An exposed loop tyrosine, with a tryptophan next to it, marks the site addressed here on a bacterial CENP-V/GFA domain-containing protein.

The target sequence was: MSAAEDQTARRTARCSCGGLTVTARGEPVQVNACSCLACQRMVGSAFSYTAFYSNDAVAIHGDHRSWREPREGGDGRWHERSFCPVCGSTVFVRLEYWPEMTGVSVGGFGDAAFPAPMGFYWTSSRHGWLETSGVEEHQAQ

The starting design, a helical minibinder of 73 residues, was: NEERMAMLNKLEKELYDKILEHHHHHHHHHHHHHHHASDLTSEELEELLEGADDDDNYDLMIIWSQKGYLARQ

Computed backbone of the complex, before any changes:
Amino acid sequence: MSAAEDQTARRTARCSCGGLTVTARGEPVQVNACSCLACQRMVGSAFSYTAFYSNDAVAIHGDHRSWREPREGGDGRWHERSFCPVCGSTVFVRLEYWPEMTGVSVGGFGDAAFPAPMGFYWTSSRHGWLETSGVEEHQAQ
Amino acid sequence: NEERMAMLNKLEKELYDKILEHHHHHHHHHHHHHHHASDLTSEELEELLEGADDDDNYDLMIIWSQKGYLARQ
């Protein structure tokens, strides 16, 4: 029997209080970091760090509330963050332009060995102390 | 997935054109001429994107990351 039969990774992201969890099977299909100002405001930090999984690889447990970023009417670009109503931590996001995927807030995994971003976007607006060497950088693209 | 990539390229172009239209109306306070983002050099496009608003920056990041994912398939 190959070791592969029992090697599907399983990771759980949680809010601070543990009431909202997301269990993800396997590896993320995309991992992004982004320092655009929208991402910085969304996460309240120097950059967002999000791992995308297909919807069928994700199980969400516990109560959450969601907030959908407003967009100009009718252009279909909404995105939605979901957070614990008790402690406020955002754990997952959904995107109109990528409906087959769920984005998981990497910080919720609590795992310093979590895979690095495949791209770091909008590094032109990053804080000057933030080093991004070793990750593919996108200044304005 | 050629159909998805074509849709993303179209959305990207539409967003660039929206950003360009906004830039032309507010940048120089002169009579403006309109042109498509496909007429811009890479340098001109980079300069244009430096002035894009937060929502456009986020949406472009999502489009670009999807294209990267599809290119790896």

All structures and binding outcomes here were computed, and none was checked by experiment.

The binder's third helix supplied most of the starting interface, reaching from target R41 and R71 past Y121 and W122 to V29 and W98. Its first helix leaned on the loop tyrosine, Y97. Each step was compared with the reference, meaning the best design up to that point.

Step 1 combined D54L, D59P, I62L and Q66E. Binder D54 and D59 had formed salt bridges with target R41 and R71, while I62 had touched target L95 and Q66 had hydrogen-bonded to the backbone of target Y97. With these mutations, predicted affinity fell sharply. The variant could not be placed reliably, so its contacts were unknown. Removing both acids and putting proline inside a helix were plausible causes.

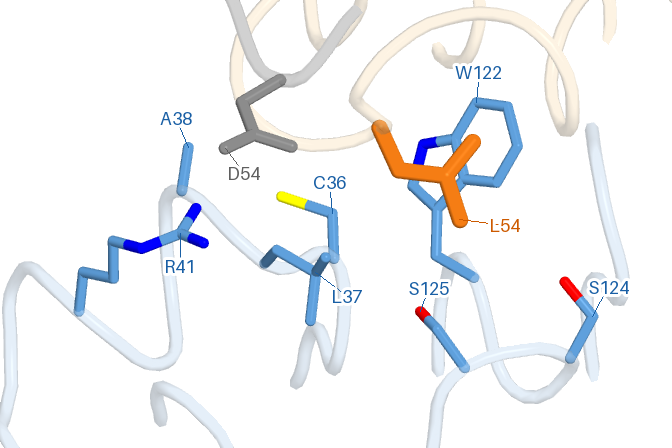
D54L laid onto the earlier pose near target L37, A38 and R41, with the old side chain gray, the new one orange and target residues blue. In every panel, a dashed line is a polar contact in that particular model; a bond that most other predictions lack is treated as absent in the text.

Step 2 made D55E, N57Y, D59E and Q66M. Both aspartates had paired with target R71, N57 had touched target C36 and W122, and Q66 had met target Y97 and W98. The model said the set weakened the interface. Binder Y57 spread onto target Y121 and T123, and M66 lay against target Y97 and W98, but E55 found no lasting partner and E59 turned toward target G76, R77 and Y97. The longer acids probably could not serve R71, despite keeping their charge.

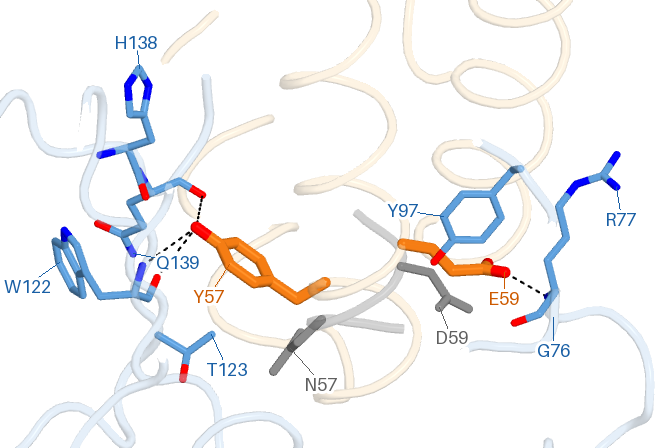
N57Y and D59E, with target G76, R77, Y97, W122 and T123.

Step 3 introduced S42P in the second helix, where the serine had no stable contact with the target. The variant was expected to bind about as well as the reference. Proline made no contact either, and it was not kept.

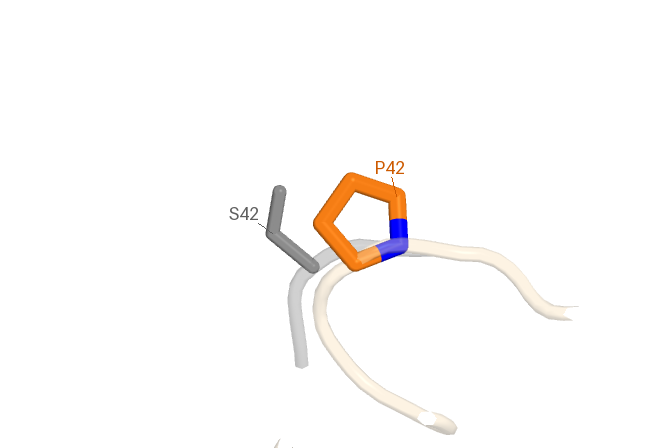
S42P, with no target residue near enough to draw.

Step 4 brought together L11M, D55L, N57Q and Q66P. On the target, L11 had touched Y97, D55 had paired with R71, N57 had met C36 and W122, and Q66 had met Y97 and W98. Computed affinity dropped steeply, and no dependable pose emerged. A proline in the main binding helix and the loss of an acid were likely liabilities, though neither was tested alone.

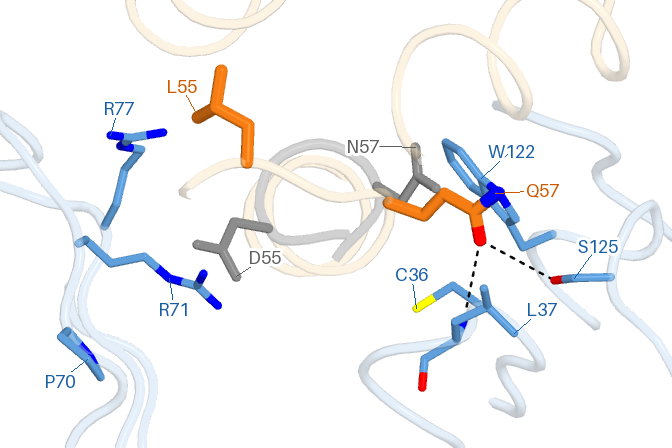
N57Q and D55L, with target C36, R71 and W122.

Step 5 made E50I, Y58Q, M61F and Q66I. Binder E50 had no steady partner, while Y58 had rested on target C39, M42, H79 and L95. M61 had touched target C34 and Y121, and Q66 target Y97 and W98. According to the model, the interface strengthened, and this variant became the reference.

Binder Q58 now hydrogen-bonded to target R71 and H79 while fitting against C36, A38 and C39. F61 kept the methionine's partners and added target N32 and C39. I66 lay on target Y97 and W98, and I50 made no steady contact. Binder M7 and L8 also settled onto target Y97, and I62 reached target H79, although R72 lost its bond to the backbone of target V29. The gain may have come from matching a polar patch with an amide and the neighbouring surfaces with nonpolar groups, but no single mutation could be credited.

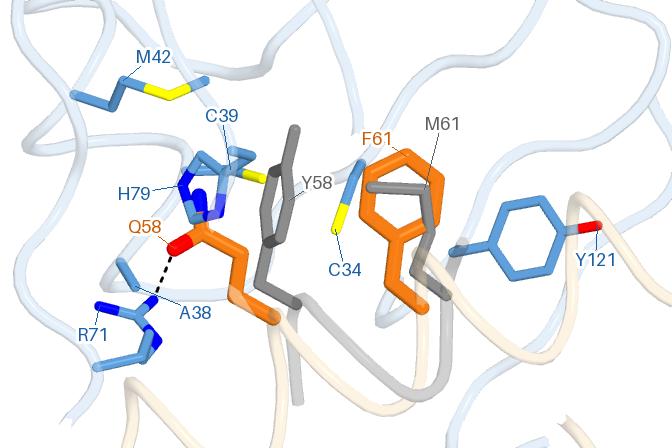
Y58Q and M61F, with target C34, C39, R71, H79 and Y121.

Step 6 tested R4H. The arginine had bonded to the backbone of target Y97 and formed a salt bridge with target E100. The variant was predicted to bind about as tightly as the reference, which stayed in place. Histidine kept the backbone bond but lost the salt bridge, and binder R72 regained its bond to target V29. The charge pair appeared dispensable.

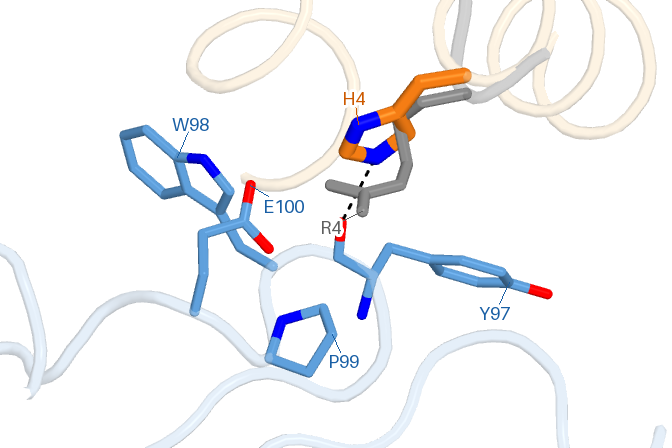
R4H beside target Y97 and E100.

Step 7 replaced the same arginine, partner to target Y97 and E100, through R4K. Modelled affinity held steady. Lysine preserved both interactions, as suits another long, positive side chain, and arginine was retained.

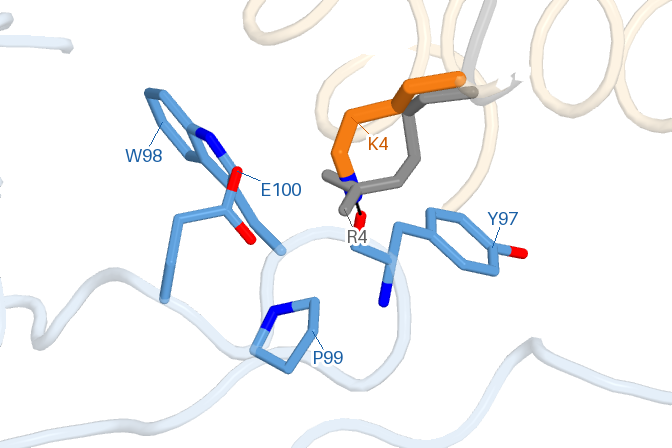
R4K beside the target loop from Y97 to E100.

Step 8 made N57Q alone. The asparagine had rested against target W122 and hydrogen-bonded to it through the binder backbone. The model indicated a stronger interface, and the mutation was carried forward. Glutamine made the same contacts, while binder L49 and L60 gained packing against W122. Its extra methylene may have let the neighbouring residues close around the indole ring. This also suggested that N57Q had not driven the loss in step 4.

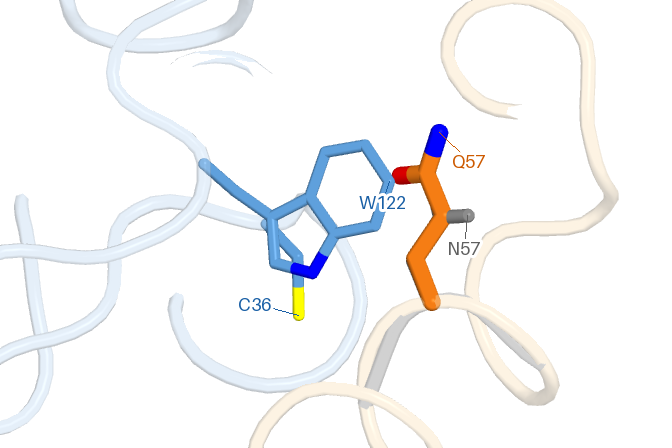
N57Q with target C36 and W122.

Step 9 repeated S42P on the new reference, where the serine grazed target Q141. Binding was expected to be about equal. Proline lost that marginal contact, which apparently mattered little, and was not adopted.

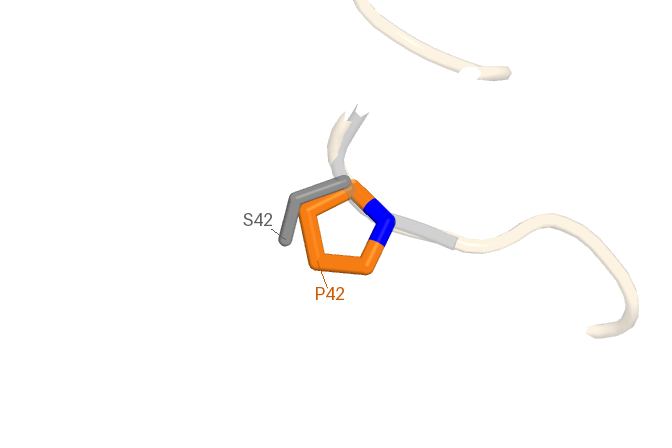
S42P, with no target residue within drawing range.

Step 10 made E46Q, at a glutamate that had only brushed target Q139 and A140. Predicted affinity was essentially unchanged. Glutamine settled against A140, probably too small a gain at the edge of the site to matter, and the reference stood.

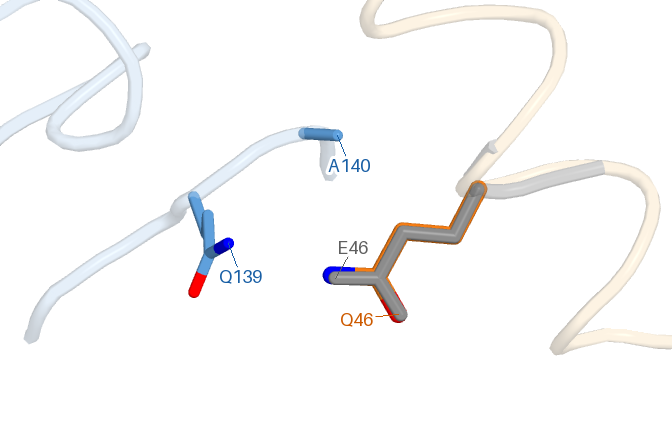
E46Q near target Q139 and A140.

Step 11 combined R4K, M7E, H34A and Q58P. Binder R4 had engaged target Y97 and E100, M7 had touched Y97, and the loop residue H34 had no steady partner. Q58 had hydrogen-bonded to target R71 and H79. The model reported a much weaker interface. P58 touched only target C36 and A38, K4 lacked the salt bridge, and E7 and A34 made no lasting contact. Proline was the leading suspect, since it removed the amide's hydrogen bonds and tends to distort a helix.

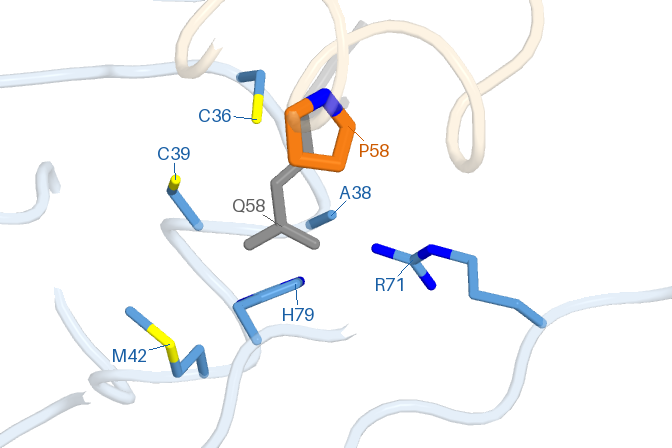
Q58P with target C36, A38, R71 and H79.

Step 12 tested S65M, where the serine had bonded through its backbone to target Q30. The variant was predicted to match the reference and was not kept. Methionine preserved that bond and added packing against target N32, F52 and Y121. The contacts did not explain why this brought no benefit.

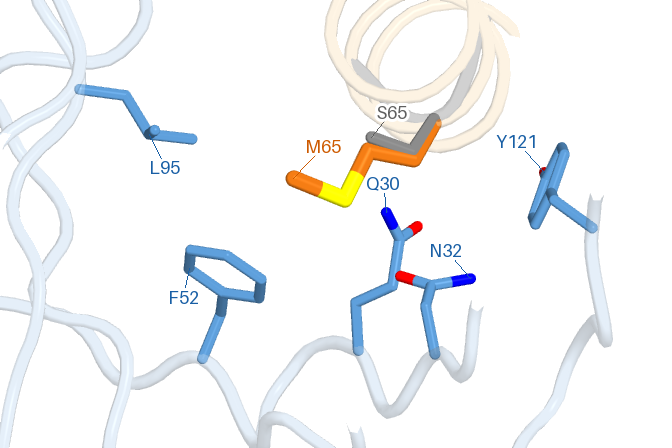
S65M with target Q30, N32, F52 and Y121.

Step 13 made M7L, L8K, F61Y and Y69I. Binder M7 and L8 had touched target Y97. F61 had sat among target N32, C34, C39 and Y121, and Y69 on target V29, W98 and M101. Through these mutations, computed affinity fell a long way.

The binder shifted, leaving L7 and K8 off the target and breaking the first helix's salt bridges to target E72 and E100. Y61 hydrogen-bonded to target N32 but left both cysteines, and I69 no longer reached target M101. The added hydroxyl may have fitted poorly beside the cysteines, though the other mutations could also have moved the binder.

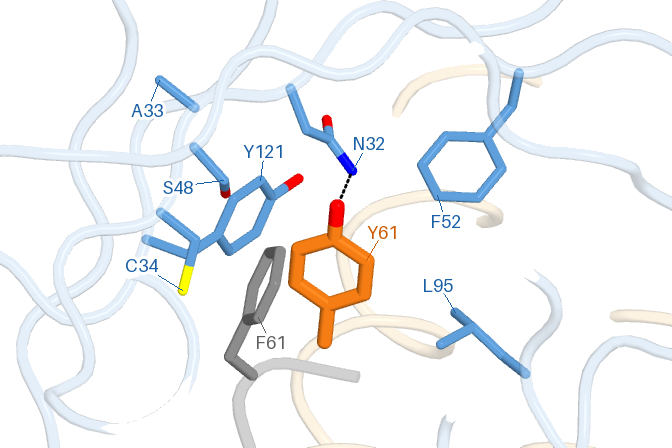
F61Y with target N32, C34, F52, L95 and Y121.

Step 14 combined R4N, Q57A, I66Q and Y69D. On the target, R4 had engaged Y97 and E100, Q57 had met W122, I66 had covered Y97 and W98, and Y69 had touched V29, W98 and M101. The modelled interface was greatly weakened, with no trustworthy pose to inspect. Polar and charged groups probably made poor partners for the largely nonpolar surface around target W98.

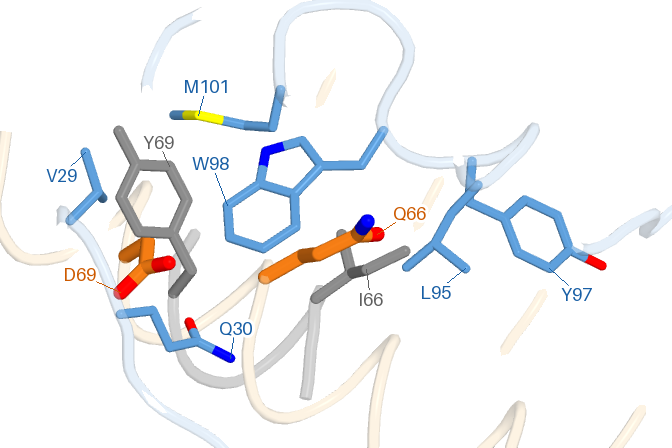
Y69D and I66Q, with target V29, Y97, W98 and M101.

Step 15 isolated M7E, at the methionine lying on target Y97. The variant was expected to bind about as well as the reference, which was retained. Glutamate only skimmed the ring, suggesting that this contact was optional and that M7E alone did not account for step 11.

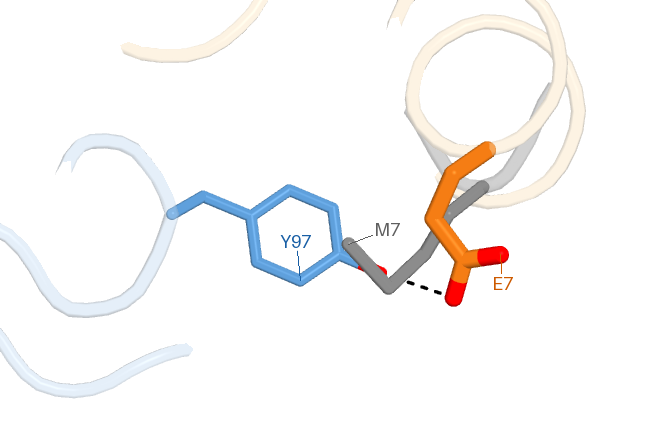
M7E beside target Y97.

Step 16 made L45V, I62K, S65A and Y69F. Binder L45 had no regular partner, I62 had rested on target H79 and L95, S65 had bonded to target Q30, and Y69 had touched target V29, W98 and M101. Predicted affinity fell. V45 stayed out of contact, A65 kept the backbone bond and touched target Y121, and F69 retained the tyrosine's partners. K62 hydrogen-bonded to target R77 and H79 but brought positive charge close to target R71. That repulsion was a plausible cause, alongside lost contacts with target W122 and E72.

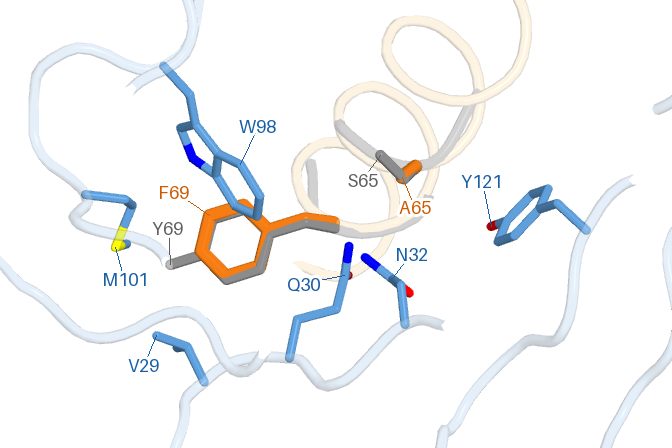
Y69F and S65A, with target V29, Q30, W98, M101 and Y121.

The best design overall came from step 8 and carried E50I, N57Q, Y58Q, M61F and Q66I. It was predicted to bind far better than the start, with a confidently modelled interface in which binder I50 also touched target S124 and A140.

Its sequence was: NEERMAMLNKLEKELYDKILEHHHHHHHHHHHHHHHASDLTSEELEELLIGADDDDQQDLFIIWSIKGYLARQ

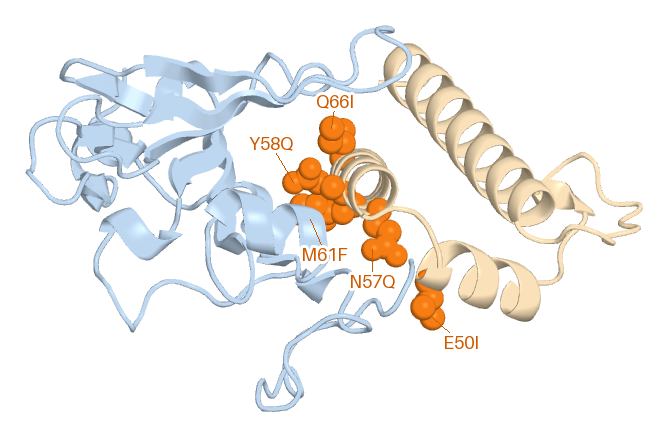
The final complex, with the target pale blue, the binder pale orange and the side chains that differ from the start as orange spheres.

The predictions favored a binder whose third helix carried the interface. At one end they favored aspartates at 54, 55 and 59, facing target R41 and R71, and glutamine at 58, bonding to target R71 and H79. Glutamine at 57, with binder L49, L60 and W64 around target W122, was the only improvement shown by a lone mutation. Further along, they favored phenylalanine at 61 beside the target's cysteines, isoleucines at 62 and 66, and an aromatic ring at 69 over target W98, although these preferences rested on grouped mutations.

Binder positions 4, 7, 42, 46 and 65 tolerated the single changes tried, without predicted gain. The predictions disfavored combinations that put proline in the third helix, lengthened or removed the acids facing target R71, or placed lysine near that arginine. The same held for those that added a hydroxyl to the ring at 61 or set polar side chains in place of the packing against target W98.